The site on this IrrE N-terminal-like domain-containing protein poses a problem of mixed chemistry. Acidic and basic side chains lie among aromatic rings and exposed loop backbone, and a binder must offer partners to the polar groups it takes away from water.

Target sequence: MKIPNKVKVGAIDYDVEMKPFIEANGSRNYQGACEYTKTEISILEDISEERKQDTFIHELTHAIFYEAGFEDQDEDVINRIGKVLHQVIEDNDFK

Starting nanobody (VHH): QVQLQESGGGLEQPGGSLRLSCATSGVTSTALIMGWYRQAPGKQRELVATFTKSGRADYADFVEGRFTISRDNAKNTVYLQMNGLRPEDTAVYYCHAVFLSDSPHKNDDYWGQGTQVTVSS

Structure prediction before any mutation:
């Protein structure tokens, strides 16, 4: 799949940006981030396209949960759902 | 096991210079990000400089052009050239390295033990 520059999640448009580093919780060890206040999904630029796609879906899953009203999110749940969601998107055509 | 070892710290006078080095061992891959953080007594650890695998450097505002980060990929080593030292630069300086993990969200990171930089007032 192609990673868009912007994705609509519910009523909110999130910007999708490639960054040289992603800082969260006082550390620059993140591969991706979803910032709800900024409506921004960030993806580390120095990784393969396949890795960027996985990261995009992971962070999109965070945005989906947040916009659906789930403010506390479990990384294990997000990771597990995101992996299946990525497969659903890759293996199916949607109109 | 990945290890980071800092060297080059010490005592210096205001306006002086120091060059910090950080060597990586126990890993064969190149770090995605390497950088320097510092922590003064009673303060939180703060970013000083980072250097990406693709060659981009980023500096904290307080650096004000006085410090330069560089990387020797052949030696898997990162350096911090510190010029125009000030008493407020007194801190323990930590090397930090980030390596790609299998997670789509968070990479593996490692910290050195730290090297003391003291600038006399």
């Amino acid at each position: 799949m192609k990673i868009p520059n912007k994705v609509k999640v519910g009523a909110i448009d999130y910007d999708v940006e490639m960054k040289p580093f992603i800082e969260a919780n006082g550390s620059r060890n993140y591969q991706g981030a979803c910032e709800y206040t900024k409506t921004e999904i960030s993806i580390l630029e120095d990784i393969s396209e396949e890795r960027k796609q996985d990261t995009f879906i992971h962070e999109l899953t965070h945005a989906i949960f947040y916009e659906a009203g789930f403010e506390d999110q479990d990384e294990d749940v997000i990771n597990r759902i995101g992996k299946v969601l990525h497969q659903v998107i890759e293996d199916n055509d949607f109109k | 096991q990945v290890q980071l070892q800092e060297s080059g710290g010490g005592l210096e006078q205001p306006g002086g210079s120091l060059r910090l080095s950080c060597a990586t061992s126990g890993v064969t891959s190149t770090a995605l990000i390497m950088g320097w953080y510092r922590q003064a007594p009673g303060k939180q650890r703060e970013l000083v400089a980072t250097f990406t695998k693709s060659g981009r450097a980023d500096y904290a505002d307080f650096v004000e052009g006085r410090f330069t980060i560089s990387r020797d990929n052949a030696k898997n080593t990162v350096y911090l050239q510190m010029n125009g030292l000030r008493p407020e630069d007194t801190a323990v300086y930590y090397c930090h390295a980030v390596f790609l993990s299998d997670s789509p969200h968070k990479n593996d990171d490692y910290w050195g033990q730290g090297t003391q930089v003291t600038v006399s007032s």

All structures and outcomes here come from computational prediction, and none has been confirmed by experiment. Numbering is sequential along each chain, with no antibody scheme. Target residues are labelled as such, and all others belong to the binder. Each step is made on the best design so far, called the baseline.

## Step 1: Positions 33, 105 and 109

What do Ile33Tyr, His105Arg and Asp109Glu do to the strength of the complex?

Result: They are predicted to weaken it greatly, and are dropped. In the baseline, Ile33 in CDR1 rests against target Phe21. In CDR3, His105 lies among target Tyr30, His58 and Glu75 and hydrogen-bonds to target Glu59, while Asp109 bonds to target Asn29. All the replacements are larger, but the variant cannot be placed reliably, so the cause is unresolved.

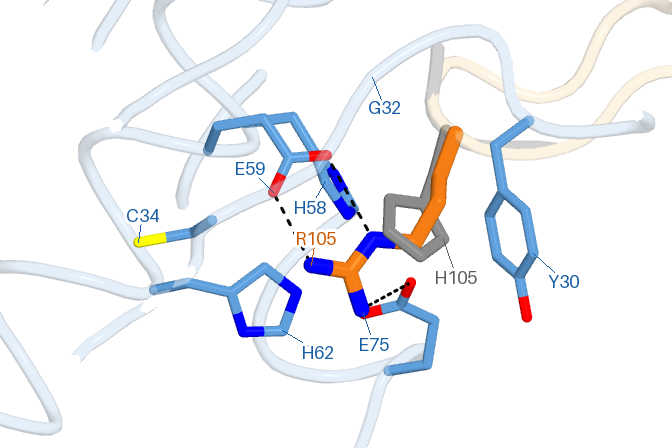
His105Arg, with the old side chain in gray, the new one in orange, and target residues including Tyr30, Glu59 and Glu75 in blue. In every panel, a dashed line is a polar contact in that particular model; only those that persist from model to model count as bonds in the text.

## Step 2: Positions 52, 102 and 104

Are Thr52Leu, Asp102Glu and Pro104Met bad news for binding?

Result: Yes, very bad news in the prediction, and the baseline stands. Thr52 in CDR2 touches target Pro20, Asp102 grazes target Arg51, and Pro104 nestles against the target's helical Asp54, His58 and Asn79. No dependable binding geometry emerges for the variant. Losing proline's rigidity may unsettle CDR3, though that change is not isolated.

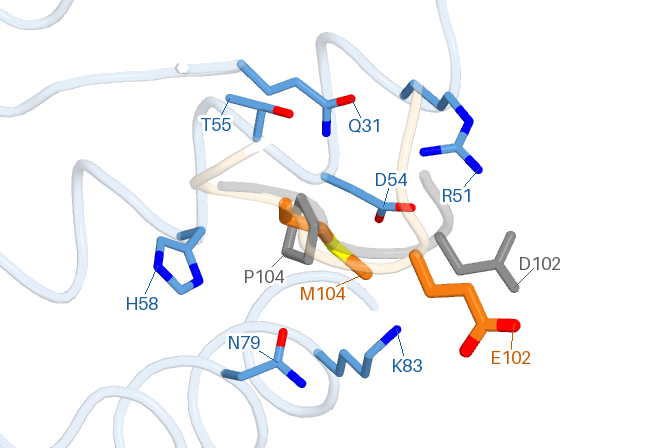
Pro104Met and Asp102Glu, with target Arg51, Asp54, His58 and Asn79.

## Step 3: Positions 56 and 107

Would the variant with Arg56Lys and Asn107Gly bind more weakly than the baseline, or more strongly?

Result: More strongly, by prediction, and it becomes the baseline. Lys56 in CDR2 preserves arginine's salt bridge to target Glu45 and its contact with target Pro20. Gly107 in CDR3 preserves a backbone hydrogen bond to target Asn29, which needs no side chain. Elsewhere, Leu32 reaches target Leu44 and the Ser101 backbone bonds to target Gln31, while Lys106 leaves target Asn29. Glycine may let the loop settle better, but either substitution could be responsible.

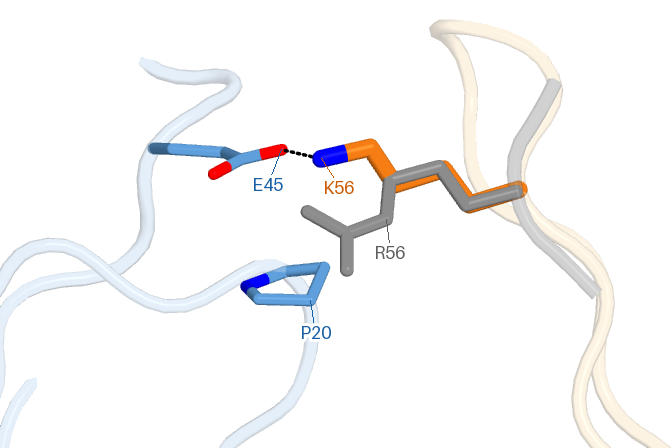
Arg56Lys, with target Pro20 and Glu45.

## Step 4: Positions 96 and 107

Would one anticipate that His96Asp with Gly107Asp binds less well than the baseline?

Result: Yes, weaker binding is predicted, and neither is kept. His96 in CDR3 brushes target Ser27 and Asn29, whereas Asp96 finds no stable partner. Asp107 adds hydrogen bonding to target Asn29 and Gln31, yet the Leu32 and Ser101 contacts gained in step 3 disappear. New local bonds may come at the expense of fit elsewhere.

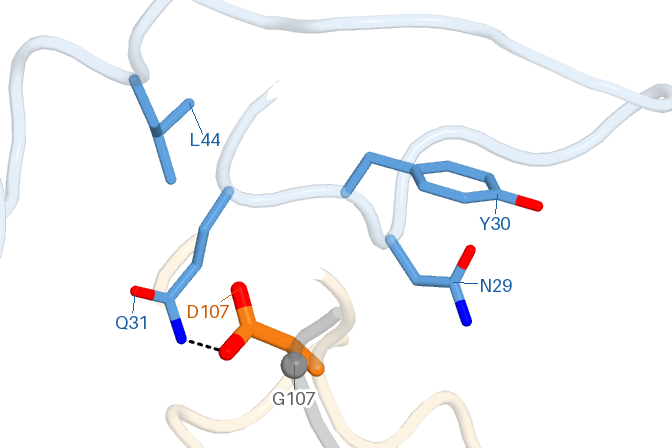
Gly107Asp, with target Asn29, Tyr30 and Gln31.

## Step 5: Position 100

What verdict would you give Leu100Glu for binding the target?

Result: Favourable; predicted binding goes up, and Glu100 joins the baseline. Leucine at this CDR3 position leans only on target Arg51. Glutamate also lies against target Ile47 and Ser48, hydrogen-bonding to that serine's side chain and backbone. Its carboxylate probably satisfies donors that leucine cannot. In addition, Leu32 meets target Asp46 and the Asp102 backbone bonds to target Arg51.

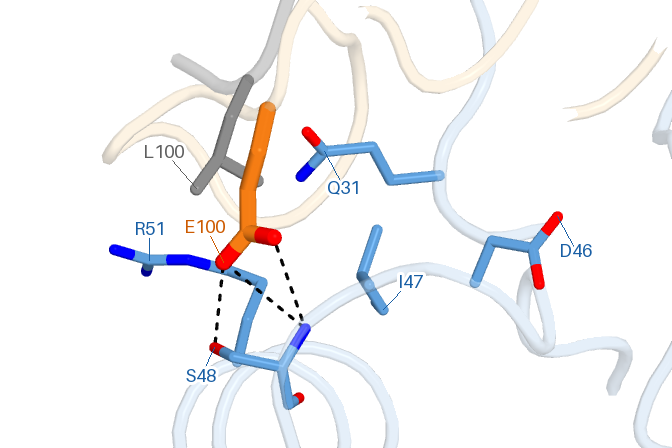
Leu100Glu, with target Ile47, Ser48 and Arg51.

## Step 6: Position 58

What does Asp58Ser do to the strength of the complex?

Result: Nothing notable in the prediction, so Asp58 stays. This CDR2 position still touches target Phe21, and its salt bridge to target Arg28 becomes a hydrogen bond. A neutral polar partner apparently serves about as well as a charged one.

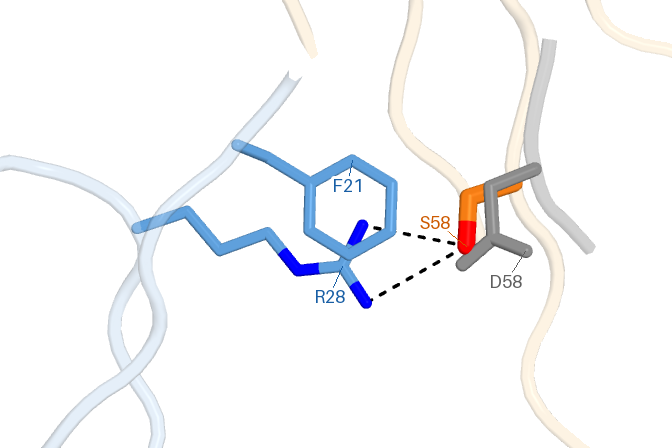
Asp58Ser, with target Phe21 and Arg28.

## Step 7: Positions 54, 101 and 107

Is the combination of Ser54Val, Ser101Thr and Gly107Ser bad news for binding?

Result: Yes, modelled binding is far worse, and the baseline is unchanged. Ser54 in CDR2 hydrogen-bonds to target Asp46 using a hydroxyl that valine lacks. Ser101 and Gly107 bind through their backbones, where added bulk might disturb the loop. These are only possibilities, since the variant's position on the target is uncertain.

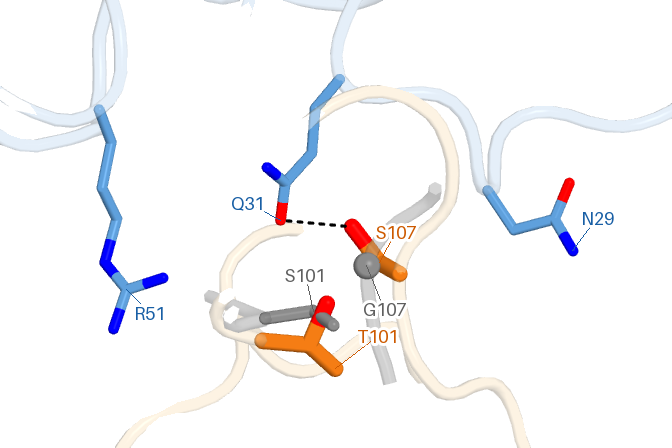
Ser101Thr and Gly107Ser, with target Asn29, Gln31 and Arg51.

## Step 8: Positions 100 and 101

Would Glu100Met with Ser101Phe make binding weaker than the baseline's, or stronger?

Result: Much weaker, by prediction, so both are discarded. Methionine cannot reproduce the carboxylate's bonds to target Ser48. Phenylalanine puts a large ring where the Ser101 backbone meets target Gln31 and Arg51. Without a trustworthy structure, lost bonding and crowding both remain plausible.

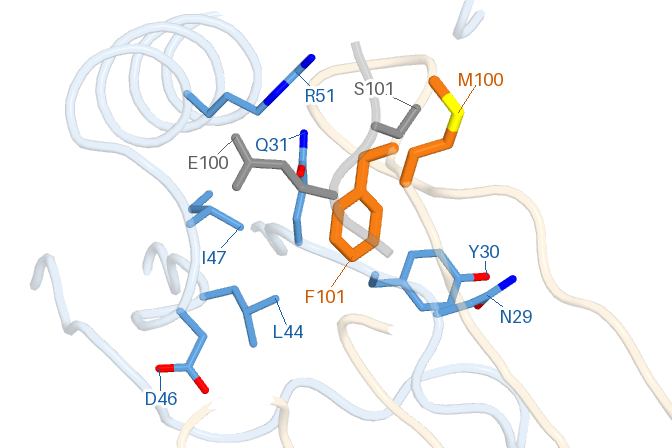
Glu100Met and Ser101Phe, with target Gln31, Ile47 and Arg51.

## Step 9: Positions 100 and 109

Would one anticipate poorer binding with Glu100Leu and Asp109Glu?

Result: Yes, weaker binding is expected, and the baseline holds. Leu100 gives up target Ile47 and Ser48, and the Leu32 and Asp102 contacts from step 5 go too. Glu109 stays against target Asn29 and adds a hydrogen bond to target Ser27. Undoing step 5 is the likeliest explanation.

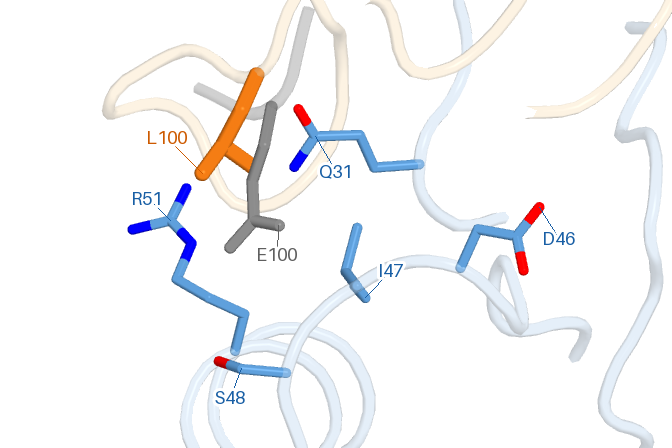
Glu100Leu, with target Ile47, Ser48 and Arg51.

## Step 10: Positions 33, 54 and 107

What verdict would you give Ile33Leu, Ser54Val and Gly107Asn?

Result: Unfavourable; computed binding falls sharply, and none is retained. The variant has no reliable placement to inspect. In the baseline, Ile33 only skims the target, and the starting design accommodates Asn107. Suspicion therefore falls on losing the Ser54 hydroxyl's bond to target Asp46, as in step 7, although neither step isolates it.

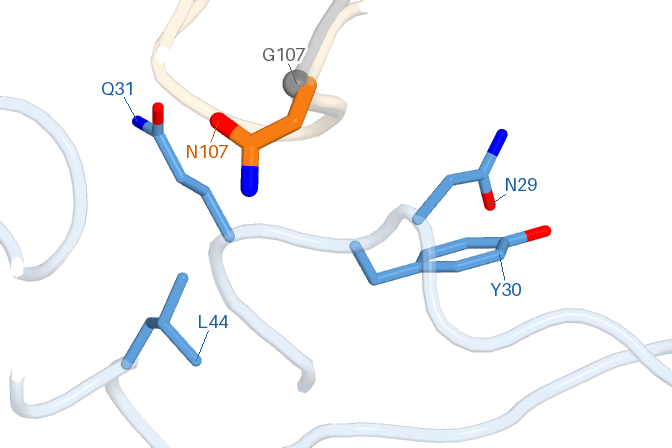
Gly107Asn, with target Asn29, Tyr30 and Gln31.

## Step 11: Positions 101 and 104

What do Ser101Thr and Pro104Ala do to the strength of the complex?

Result: They weaken it in the prediction and are set aside. Thr101 keeps serine's backbone bonds and adds a side-chain bond to target Gln31. Ala104 keeps the backbone bond to target Thr55 but loses proline's packing against it, and the Asp102 backbone releases target Arg51. The proline ring may supply both shape and stiffness.

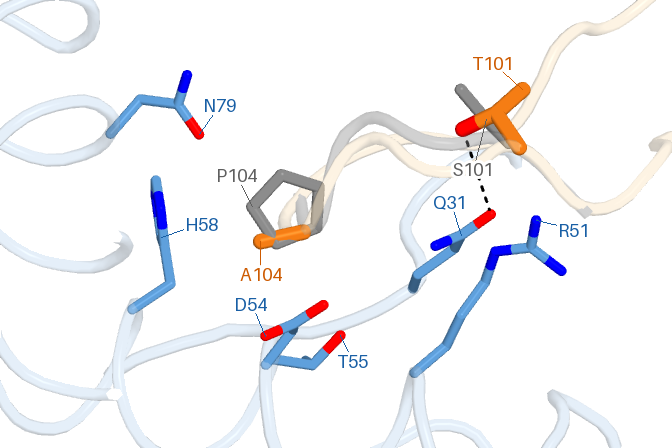
Pro104Ala and Ser101Thr, with target Gln31, Arg51, Thr55 and His58.

## Step 12: Positions 50 and 100

Are Thr50Trp and Glu100His bad news for binding?

Result: Yes, a large loss is predicted, and the baseline remains. In CDR2, Trp50 trades threonine's hydrogen bond to target Arg28 for packing against target Phe21 and Arg28. His100 bonds to target Gln31 and Arg51 instead of target Ser48, while the Ser101 and Asp102 backbones lose that arginine. Histidine may compete with its own loop, and tryptophan's bulk may add to the cost.

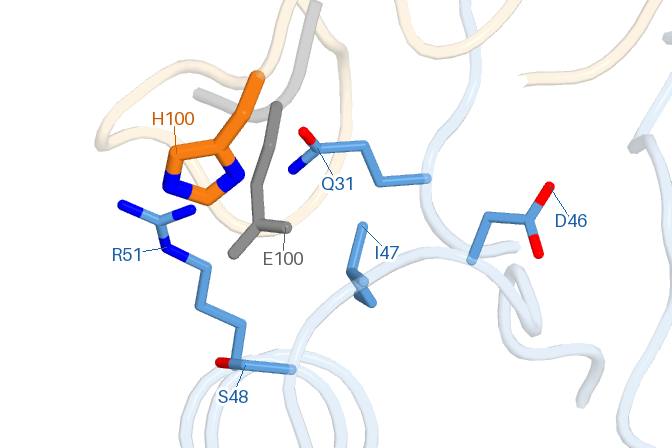
Glu100His, with target Gln31, Ser48 and Arg51.

## Step 13: Positions 98, 107 and 109

Would Val98Gly, Gly107Ala and Asp109Asn make binding weaker or stronger?

Result: Far weaker, by prediction, and they are not carried forward. In the baseline, these CDR3 residues all meet target Asn29, Val98 and Asp109 by packing and Gly107 through its backbone. Changing them together may dismantle that cradle, but the modelled complex is too uncertain to show it.

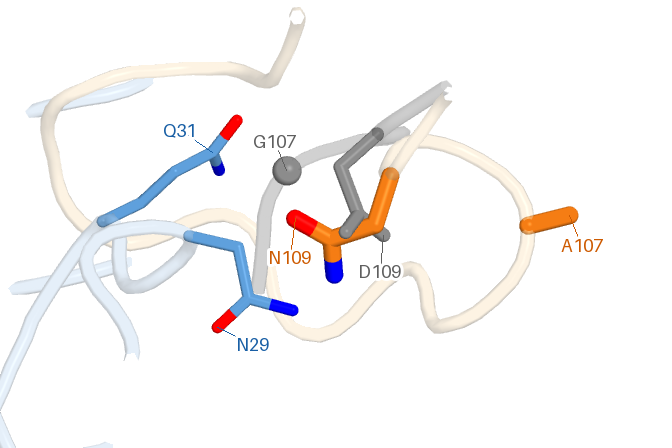
Gly107Ala and Asp109Asn, overlaid on the baseline's pose, with target Asn29 and Gln31.

## Step 14: Positions 58, 99 and 107

Would one anticipate weaker binding from Asp58Ser, Phe99Tyr and Gly107Ser?

Result: Yes, much weaker binding is predicted, so the baseline stays. Asp58Ser alone is neutral in step 6, which points toward the CDR3 substitutions. Tyrosine adds a hydroxyl where Phe99 grazes target Gln31, and serine adds a side chain where Gly107 pairs with target Asn29. No credible arrangement of the complex is available to separate them.

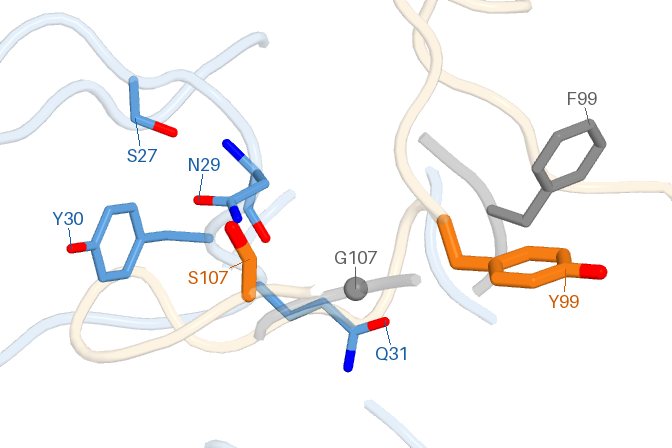
Gly107Ser and Phe99Tyr, overlaid on the baseline's pose, with target Ser27, Asn29, Tyr30 and Gln31.

## Step 15: Positions 50 and 105

What verdict would you give Thr50Ser with His105Arg?

Result: Favourable; predicted binding rises, and both enter the baseline. Arg105 retains histidine's backbone pairing with target Gln31 and Gly32. It leaves target His58, hydrogen-bonds to target His62 and forms salt bridges with target Glu59 and Glu75. Ser50 loses the hydrogen bond to target Arg28.

A long cation reaching an acidic patch is the likelier source of the gain, though it is not tested alone. The loss in step 1, which also includes His105Arg, may thus reflect its companion substitutions or the earlier baseline.

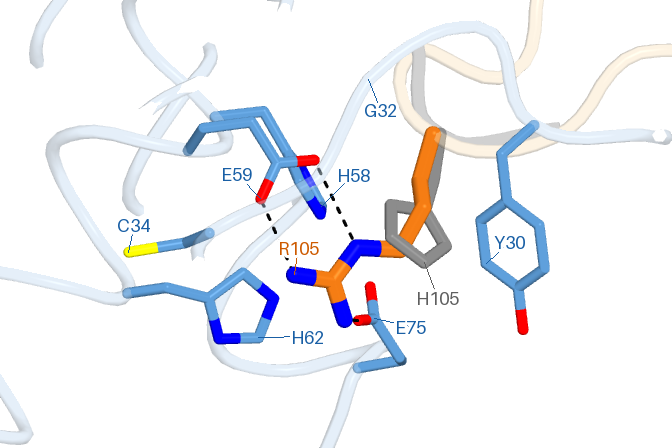
His105Arg, with target Tyr30, Glu59, His62 and Glu75.

## Step 16: Positions 100, 103 and 109

What do Glu100Leu, Ser103Asp and Asp109Val do to the strength of the complex?

Result: They weaken the modelled complex and are left behind. Leu100 again forfeits the bonds to target Ser48, and Val109 touches target Asn29 without aspartate's hydrogen bond. Asp103 keeps serine's backbone bond to target Gln31. New bonds from Tyr37 to target Arg28 and from His96 to target Asn29 apparently do not compensate.

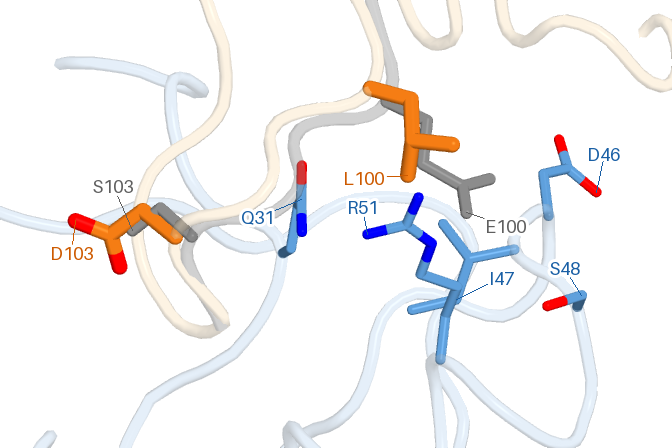
Glu100Leu and Ser103Asp, with target Gln31, Ser48 and Arg51.

## Step 17: Positions 50, 53 and 103

Are Ser50Gly, Lys53Ile and Ser103Asn bad news for binding?

Result: No, they are good news for predicted binding, and all are kept. In CDR2, Gly50 makes only glancing contact, as serine does, and Ile53 rests on target Asp46 without lysine's backbone bond. Asn103 in CDR3 maintains the backbone bond to target Gln31. Elsewhere contacts are lost, including that of Leu32 with target Leu44, so the contacts do not explain the gain.

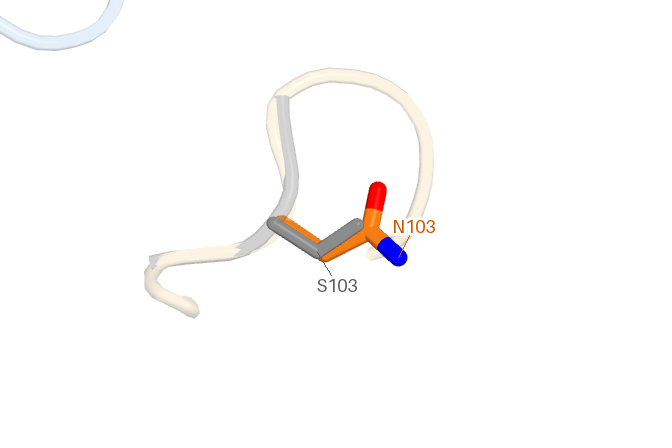
A close-up of Ser103Asn, with no target residue near enough to be drawn.

## What the target asks of a binder

The best design overall comes from step 17: QVQLQESGGGLEQPGGSLRLSCATSGVTSTALIMGWYRQAPGKQRELVAGFTISGKADYADFVEGRFTISRDNAKNTVYLQMNGLRPEDTAVYYCHAVFESDNPRKGDDYWGQGTQVTVSS

It carries Thr50Gly, Lys53Ile, Arg56Lys, Leu100Glu, Ser103Asn, His105Arg and Asn107Gly. It is predicted to bind far better than the starting nanobody, through a confidently modelled interface.

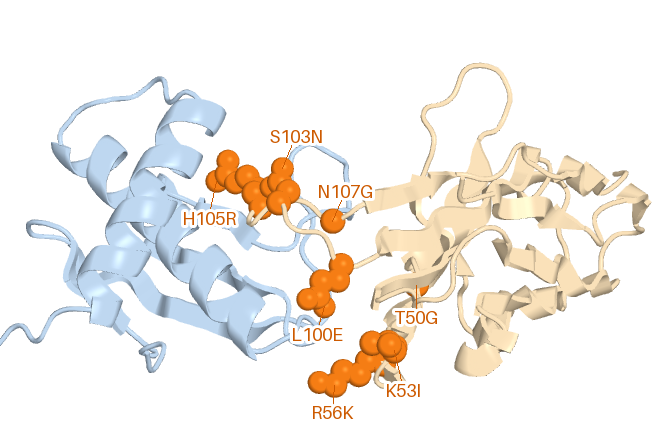
The whole final complex, with the target in pale blue, the binder in pale orange, and side chains that differ from the start as orange spheres.

The predictions favour a CDR3 whose backbone pairs with target Asn29, Gln31 and Gly32 while its side chains match nearby polar groups. The firmest preference is for glutamate over leucine at position 100, facing target Ser48. Combined substitutions suggest arginine at 105 for target Glu59 and Glu75, proline at 104 against the helices, glycine at 107 and a small residue at 101, with Val98 and Asp109 around target Asn29.

In CDR2, the predictions favour a small residue at 50, a hydroxyl at 54 for target Asp46 and a cation at 56 for target Glu45. Position 58 accepts aspartate or serine opposite target Arg28. The changes to avoid, all seen in combinations predicted to bind less well, are bulky rings at 50 or 101, valine at 54, and replacement of Glu100, Pro104 or Gly107.